The target is the Pol polyprotein of the sea slug Plakobranchus ocellatus, or possibly just one domain of it. The site is a mostly helical surface, bordered by a loop and part of a strand, where charged side chains lie beside aromatic ones. Nothing here was measured in a lab: every structure and every effect on binding is a computed prediction.

Target sequence: MSDLPQKPWSKLSADFGHLLDGTYLLVVTDEYSRYVVVDTIKSTSARAVIPRFDKIFAEFGIPDELKTDNGPPFNGIDFKTYLEHMGIKHRKITRWPQANAETERFMRTIKKTIKAAQVEHKNWKQEMFKFLRAYRTTKHSSTGLAPANVLFNRVEHYNPI

The starting design is a 63-residue helical minibinder: MTEEEQIDRLIEKALDLMEEYADSPDPIDKVTEAIRRIAPGISDEDIRDIIALATAVYNVKNS

Predicted starting complex, target first:
């Protein structure tokens, strides 16, 4: 139960998807704006993953909370220590299916897009970035705003003058 | 069928409807309403996810 107002880049979700060639997709989603950051990585060890979160947080800022499953590296002491050092509350996903549904839906859809590109012998990374640009700039029918626009509105309030 | 399998089917259906309504004046609104009729108990948050994901797929295919 949170008494704080919803705001951009405060509550994030992260998950890994597995590609056919053994590459992992790291998907980090802002729960408020639905803005997504995707990175490709060859390992899910804490040593490999923590620097990717460092880069994301350098670019977008440090969130209040990060929601993950209980799989590696999220269940390990190095990742726990990292989040504590950053002042990030770690929310582990319960077994209820709805706890991470939005990130899982995004993951299934982007993986399908990547697989189609591979079958068609296209550059799958270029197709992945096309999908990301389209998703980030697609207006939501309920708000009239795209994920990228919602994320930037938070920054505008921070600099009123 | 699980709830998430139904969501994936609705994403595919929304994509088909976007292709059907592409030349209509408010295609996203028409697709949204059609999905509500197909799945009348669906939450607003689930519809938001379905439409956003299907729109992104549609725009990749048609750009």
């Amino acid at each position: 139960m949170s008494d704080l107002p919803q705001k951009p880049w405060s509550k994030l979700s992260a998950d890994f998807g597995h590609l056919l060639d053994g590459t992992y997709l790291l998907v980090v989603t802002d729960e408020y704006s639905r803005y997504v950051v995707v990175d490709t990585i060859k390992s899910t060890s804490a040593r490999a993953v923590i620097p990717r979160f460092d880069k994301i947080f350098a670019e977008f800022g440090i969130p209040d909370e990060l929601k993950t499953d209980n799989g590696p590296p999220f269940n390990g002491i190095d990742f726990k220590t990292y989040l504590e050092h950053m002042g990030i509350k770690h929310r582990k996903i319960t077994r209820w299916p709805q706890a991470n549904a939005e990130t899982e839906r995004f993951m299934r859809t982007i993986k399908k897009t990547i697989k189609a590109a591979q079958v068609e012998h296209k550059n799958w990374k270029q197709e992945m970035f096309k999908f990301l640009r389209a998703y980030r700039t697609t207006k939501h029918s309920s708000t009239g705003l795209a994920p990228a626009n919602v994320l930037f509105n938070r920054v505008e309030h921070y600099n009123p003058i | 069928m699980t709830e998430e399998e139904q969501i994936d089917r609705l994403i595919e259906k929304a994509l088909d409807l976007m292709e059907e309504y592409a030349d209509s004046p408010d295609p996203i609104d028409k697709v949204t309403e059609a999905i509500r009729r197909i799945a009348p108990g669906i939450s607003d948050e689930d519809i938001r996810d379905i439409i956003a994901l299907a729109t992104a797929v549609y725009n990749v295919k048609n750009s």

Binder helix 3 runs along target R105, F106, T109, F131, A134 and Y135, while helix 1 faces target R105, R108 and K112. Each step makes one or more swaps in the binder and is compared with the baseline, the best design up to that point.

Q: What does E4V, in helix 1, do?

A: It is predicted to weaken binding greatly. Binder E4 lies against target R105 and forms salt bridges with both R105 and R108. Valine is short and uncharged, so it can make neither bridge, and the variant cannot be placed on the target with confidence. The lost charge pairing is the likely cause. The starting design remains the baseline.

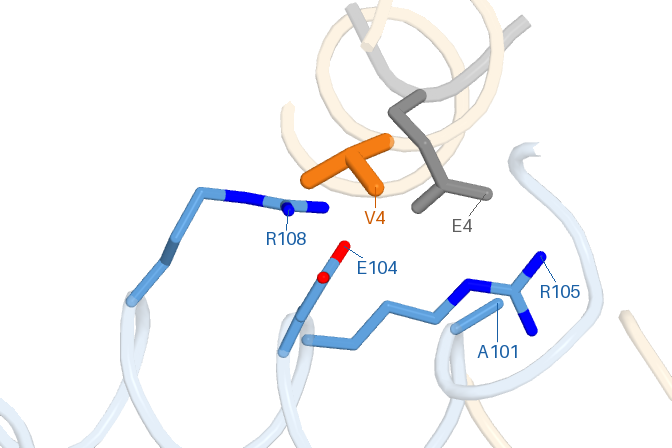
E4V near target R105 and R108, with the variant overlaid on the earlier design's pose, the old side chain in gray, the new one in orange and target residues in blue. Here and below, any dashes link polar atoms that lie close in one sampled model; the text follows the consensus of the predictions, so the two can differ.

Q: How about I7V in helix 1 with D49S in helix 3?

A: The pair comes out far behind in the prediction and is dropped. Binder I7 and D49 both rest on target R105, and D49 also forms a salt bridge with it, though it sits close to the like charge of target E102. Shortening both side chains may leave R105 poorly supported, but there is no reliable pose to check.

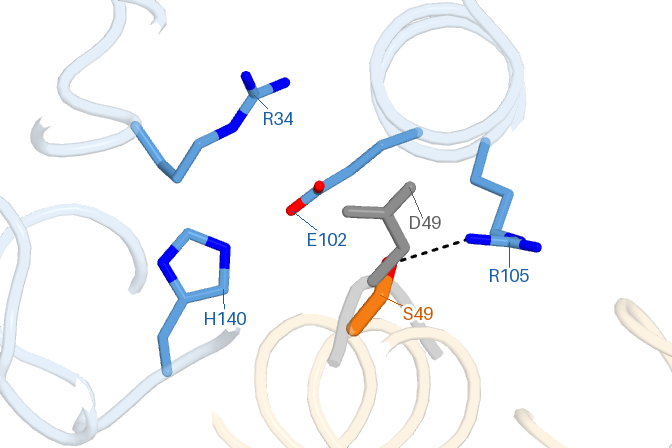
D49S with target R34, E102, R105 and H140.

Q: What happens with E45S, D49Y and L53D, all in helix 3?

A: Predicted binding is much weaker, so the baseline stands. Binder L53 sits at the center of the interface, among target R105, F106, T109 and Y135. Aspartate would bring a charge into that largely greasy spot, perhaps outweighing any relief from removing the two acids near target E102. The pose is uncertain, and the swaps cannot be judged separately.

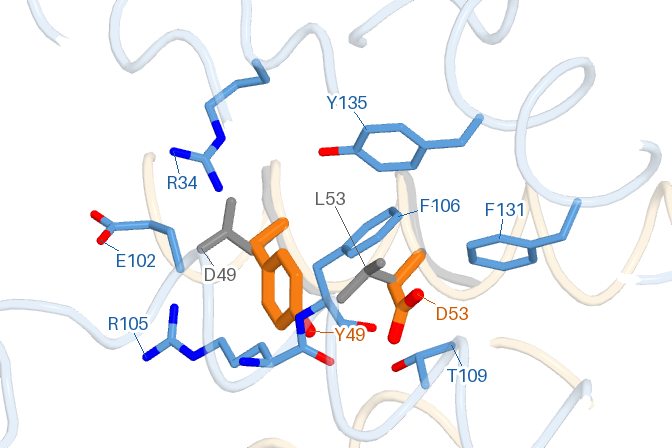
D49Y and L53D overlaid on the earlier pose, near target E102, R105, F106 and Y135.

Q: And E45A, D49V and V60L, along the same helix?

A: This variant is predicted to bind more weakly and is not kept. Binder A45 has no lasting contact, V49 still touches target E102 and R105, and L60 meets target K130 and F131 just as valine did. The repulsion from E102 is gone, but so is the salt bridge from position 49 to R105. Removing those acids is not enough in this combination.

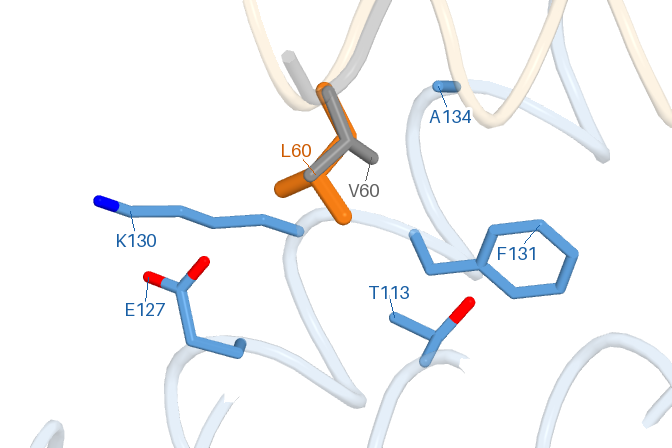
V60L with target T113, E127, K130, F131 and A134.

Q: What does D49Q do by itself?

A: It is predicted to strengthen binding greatly, and it becomes the baseline. Glutamine gives up the salt bridge to target R105 but keeps the close contact with E102 and R105. It also forms hydrogen bonds to R105, Y135 and the backbone of E102. A neutral amide that both donates and accepts hydrogen bonds seems well suited to a spot between opposite charges.

Elsewhere, binder A52, N59 and V60 gain contacts with target T138, A134 and T113, respectively. Binder E12 loses its salt bridge to K112, and A56 its contact with A134.

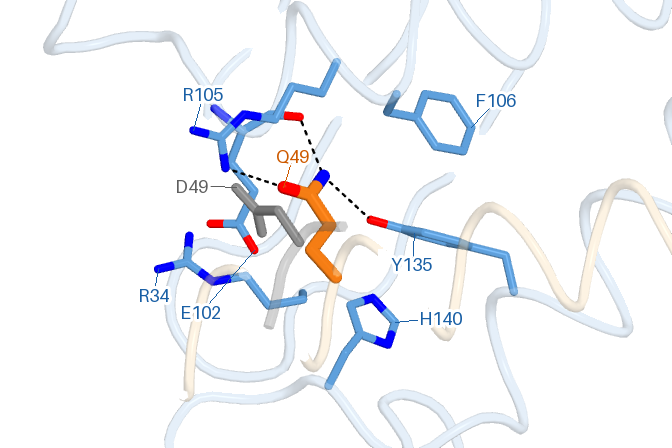
D49Q with target E102, R105, F106 and Y135.

Q: How does D46F, in helix 3, fare?

A: The prediction puts it far behind, and D46 stays. That aspartate forms a salt bridge with target R105, which a phenyl ring cannot reproduce, and the variant finds no dependable pose. With position 49 now neutral, this acid may be especially important for balancing the arginine.

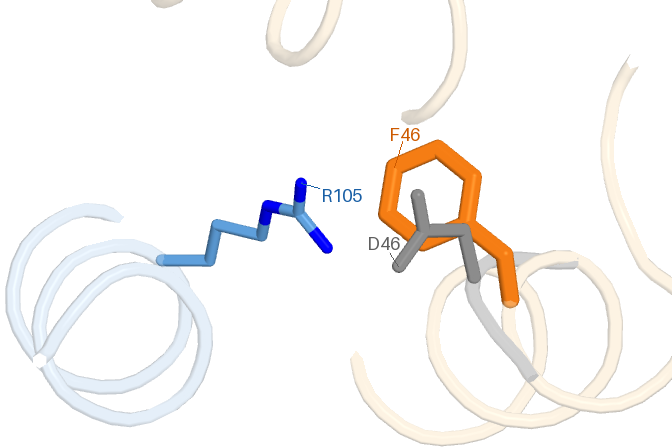
D46F overlaid on the earlier pose, beside target R105.

Q: What about two aromatic swaps, I7W and L53Y?

A: They are predicted to weaken binding sharply and are discarded. Binder I7 and L53 both touch target R105, with L53 also enclosed by F106, T109 and Y135. Large, rigid rings could crowd these positions, although the model yields no trustworthy arrangement to confirm it.

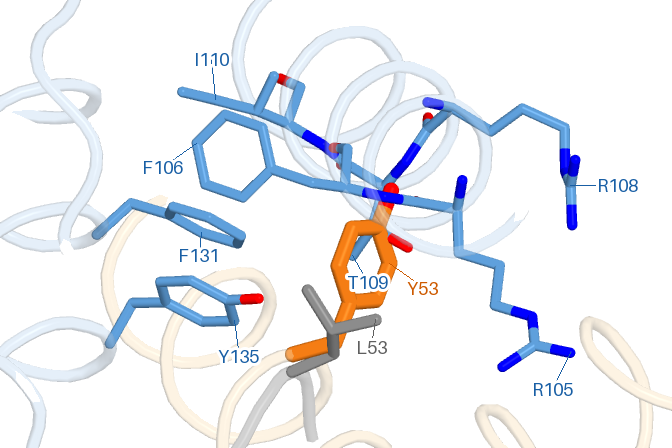
L53Y overlaid on the earlier pose, among target R105, F106, T109, F131 and Y135.

Q: What follows from combining I7R, D46E and N59Q?

A: The variant is predicted to bind far more weakly, leaving the baseline unchanged. Arginine at binder position 7 would put a positive charge next to target R105, a plausible source of trouble. The other swaps lengthen the acid that pairs with R105 and the amide that touches target A134. With the pose unresolved, their share is unknown.

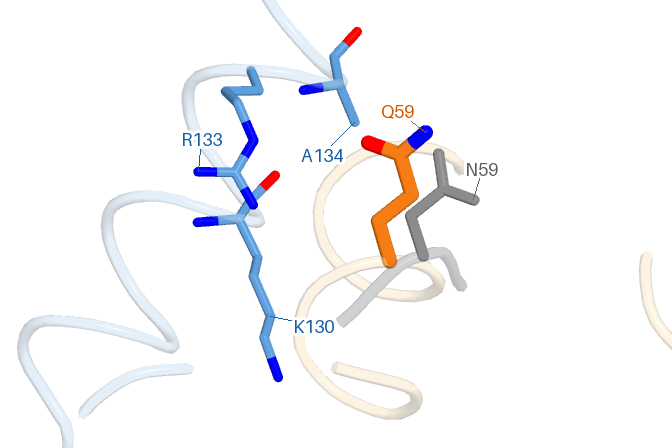
N59Q overlaid on the earlier pose, near target K130, R133 and A134.

Q: How do E4K and D46H work together?

A: They come out far behind in the prediction and are set aside. Both original acids form salt bridges with target R105, and E4 also reaches R108. Lysine reverses one charge and histidine removes the other, which probably explains why no convincing complex emerges.

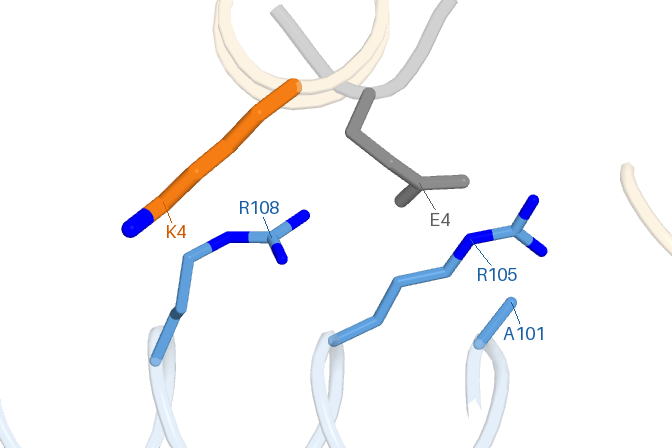
E4K overlaid on the earlier pose, near target A101, R105 and R108.

Q: What about D46R with L53F?

A: A large loss of binding is predicted, so neither is kept. Binder R46 would face target R105 with a like charge where there was a salt bridge, and F53 would need more room than leucine near F106 and Y135. Either could be responsible, and the pose is too uncertain to say.

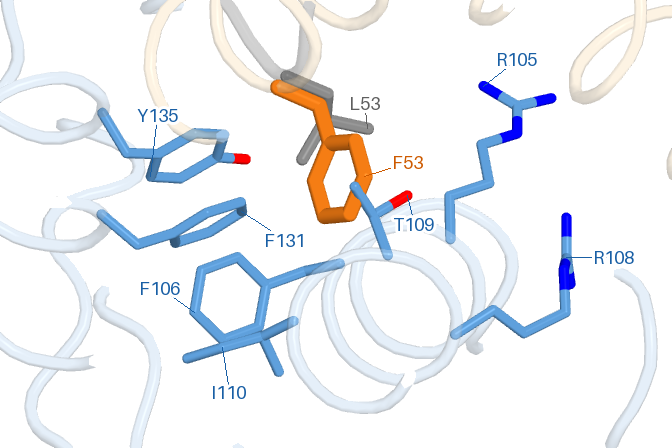
L53F overlaid on the earlier pose, among target R105, F106, T109, F131 and Y135.

Q: What do V31A in helix 2 and R48Y in helix 3 do?

A: This design is predicted to bind more tightly, and both swaps enter the baseline. Binder R48 touched only target H140. Tyrosine spreads across target R34, T138, K139 and H140 and forms a hydrogen bond to the T138 backbone. A neutral ring may sit more comfortably than arginine beside those basic residues.

Binder E45 gains a hydrogen bond to H140, L53 reaches F131, and the S63 backbone bonds to K130, while A52 loses touch with H140. Position 31 has no persistent target contact before or after, but an indirect contribution cannot be excluded.

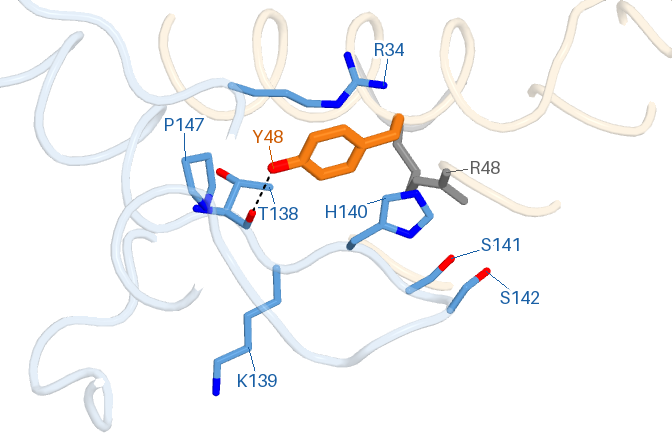
R48Y with target R34, T138, K139 and H140.

Q: How does the set D8N, E45D and L53E fare?

A: It is predicted to weaken binding severely and is not adopted. Binder D8 loses the charge that pairs with target R108. E45, which now forms a salt bridge with target R34 and a hydrogen bond with H140, gets shorter. L53 becomes an acid amid target F106, F131 and Y135. All are plausible costs, and no reliable pose is available to separate them.

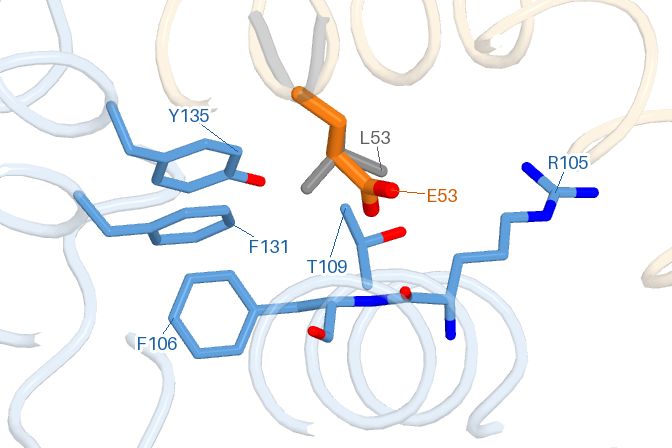
L53E overlaid on the earlier pose, among target R105, F106, T109, F131 and Y135.

Q: What happens with A52T and V57A in helix 3?

A: The prediction places them far behind, and the baseline holds. Binder T52 touches target Y135 and T138 as alanine did. A57 still grazes T113 and F131 but no longer T109. Farther away, the salt bridge from binder E45 to target R34 disappears, along with the Y48 packing against T138 and the S63 bond to K130. The helix may sit differently, but the small local changes do not explain so large a drop.

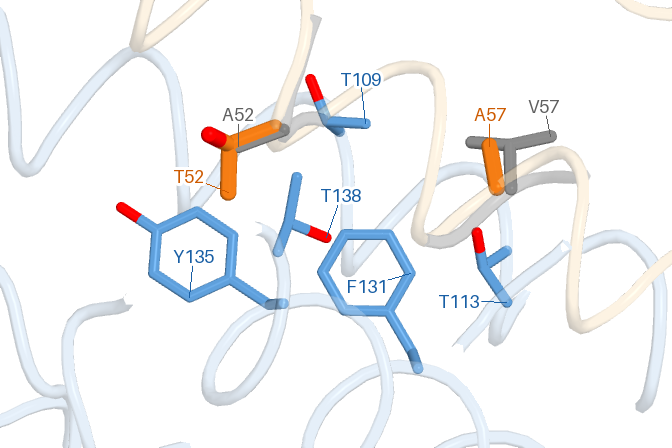
A52T and V57A with target T109, T113, F131, Y135 and T138.

Q: And D29Q in helix 2 with N59D in helix 3?

A: Predicted binding is about the same, so they are not carried forward. Binder position 29 loses a faint contact with target S141. D59 trades a hydrogen bond to the K130 backbone for a salt bridge with R133, a hydrogen bond with Y158 and contact with P160, while staying against A134. These exposed polar contacts may do little more than repay the cost of displacing water.

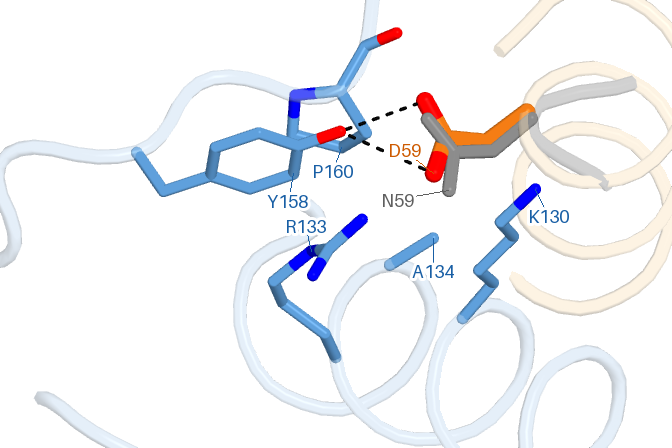
N59D with target K130, R133, A134, Y158 and P160.

Q: What does L53I do alone?

A: It is predicted to weaken binding, and leucine stays. Isoleucine keeps the contacts with target R105, T109 and Y135 but loses F106 and F131. It has the same size and greasiness as leucine, yet branches closer to the backbone, so shape appears to decide whether this side chain reaches the two phenylalanines.

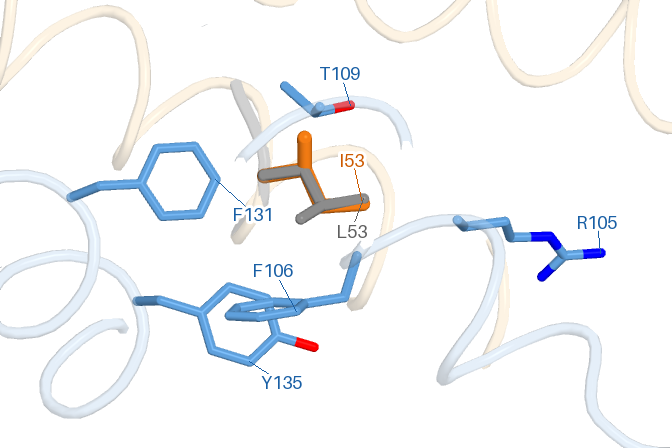
L53I with target R105, F106, T109, F131 and Y135.

Q: What about E3Y in helix 1 with A52M and N59A in helix 3?

A: The trio comes out ahead in the prediction and becomes the baseline. Binder M52 keeps alanine's contacts with target Y135 and T138 and extends to R34 and P147, as a long, flexible, nonpolar side chain can. Y3 only brushes R105, as glutamate did. A59 loses the hydrogen bond to the K130 backbone and most of its contact with A134, while binder S63 now rests against K130 and bonds to it through its side chain instead of its backbone. Methionine is an appealing explanation, but it is not tested alone.

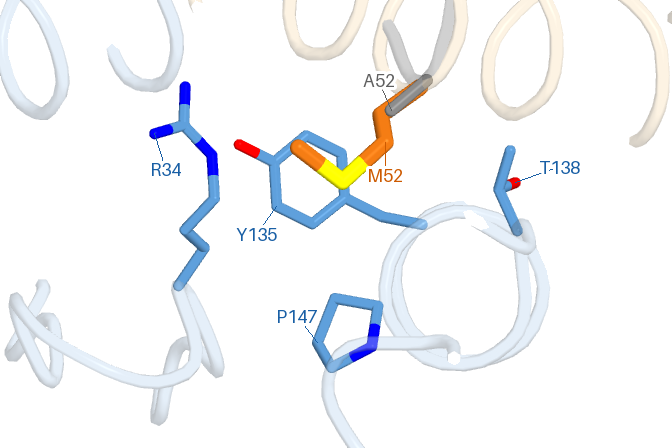
A52M with target R34, Y135, T138 and P147.

Q: How does T32Q, in helix 2, fare?

A: It leaves predicted binding essentially unchanged and is not kept. Threonine only skims target S141, whereas the longer glutamine forms a hydrogen bond with it. At the rim of the site, water may be an equally good partner for both.

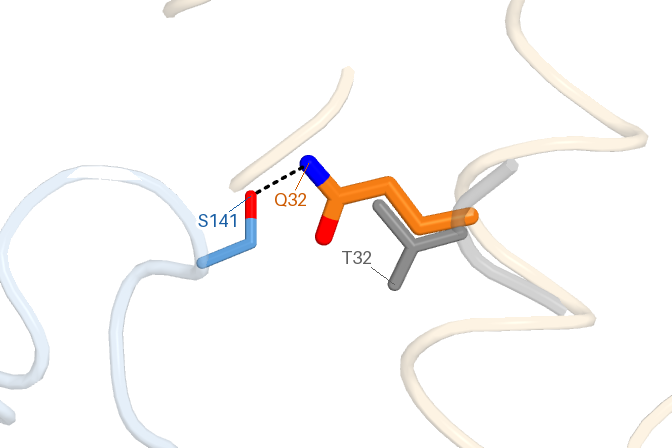
T32Q beside target S141.

Q: What do E4R and D8Y do in helix 1?

A: The variant is predicted to bind much more weakly, and the baseline remains. Binder E4 pairs with target R105 and R108, and D8 with R108. The swaps remove both acids and bring another arginine to this positive patch. No credible pose results, consistent with the other variants that replace E4.

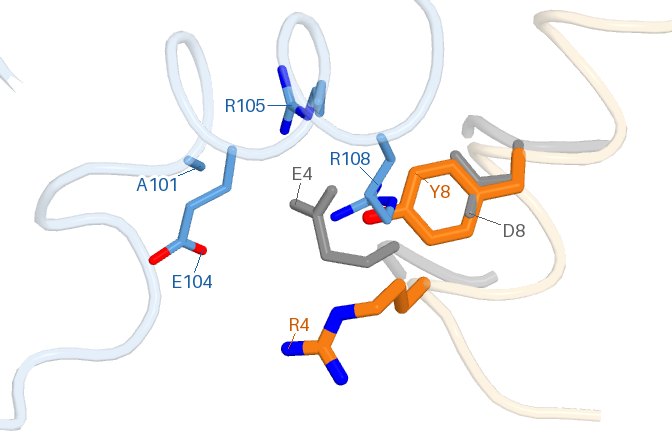
E4R and D8Y overlaid on the earlier pose, near target R105 and R108.

Q: What happens with Y48G, in helix 3?

A: The prediction is roughly level with the baseline, which keeps its tyrosine. Glycine gives up the ring's contacts with target R34, T138, K139 and H140 and the backbone hydrogen bond, only grazing H140 and S141. Meanwhile, the binder E45 backbone bonds to H140, M52 meets H140, and T55 meets T138. These neighbors may compensate. The earlier gain with V31A and R48Y could therefore owe more to losing arginine, or to V31A, than to the ring itself.

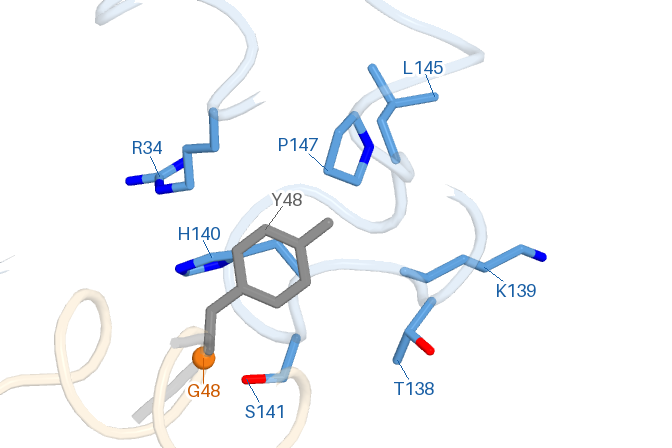
Y48G with target R34, T138, K139, H140 and S141.

The best design overall carries E3Y, V31A, R48Y, D49Q, A52M and N59A. It is predicted to bind far more tightly than the starting design, with a confidently modelled interface.

Final sequence: MTYEEQIDRLIEKALDLMEEYADSPDPIDKATEAIRRIAPGISDEDIYQIIMLATAVYAVKNS

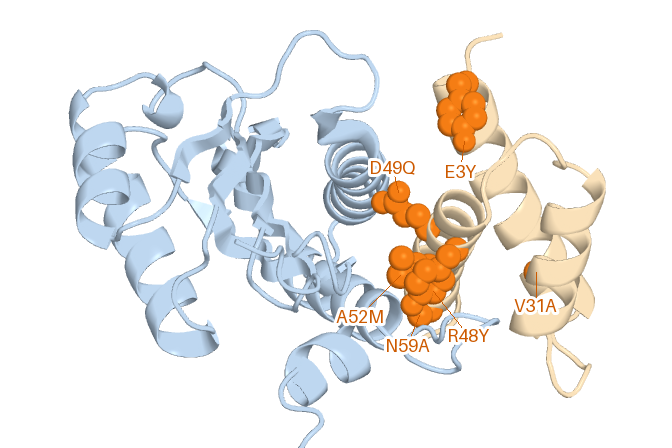
The whole final complex, with the target in pale blue, the binder in pale orange and the side chains that differ from the start as orange spheres.

The predictions favor a binder that surrounds target R105 and R108 with acids at positions 4, 8 and 46, alongside a modest nonpolar side chain such as I7. The evidence is most direct for E4 and D46, each replaced alone at a large predicted cost. Between target E102 and R105, position 49 does best with a neutral, hydrogen-bonding glutamine. At the center, position 53 favors leucine against target F106, T109 and Y135, with binder A56 and V60 continuing the nonpolar face toward F131.

Near target R34 and the T138 to H140 loop, the best design uses E45, Y48 and M52, although the tyrosine appears dispensable and methionine's own share is unknown. Extra polar contacts at positions 32 and 59 bring no clear predicted gain. The changes to avoid are removing the acids around target R105 and R108, placing positive charges there, and replacing L53, where even isoleucine falls behind and every variant with an acid or a ring fares far worse.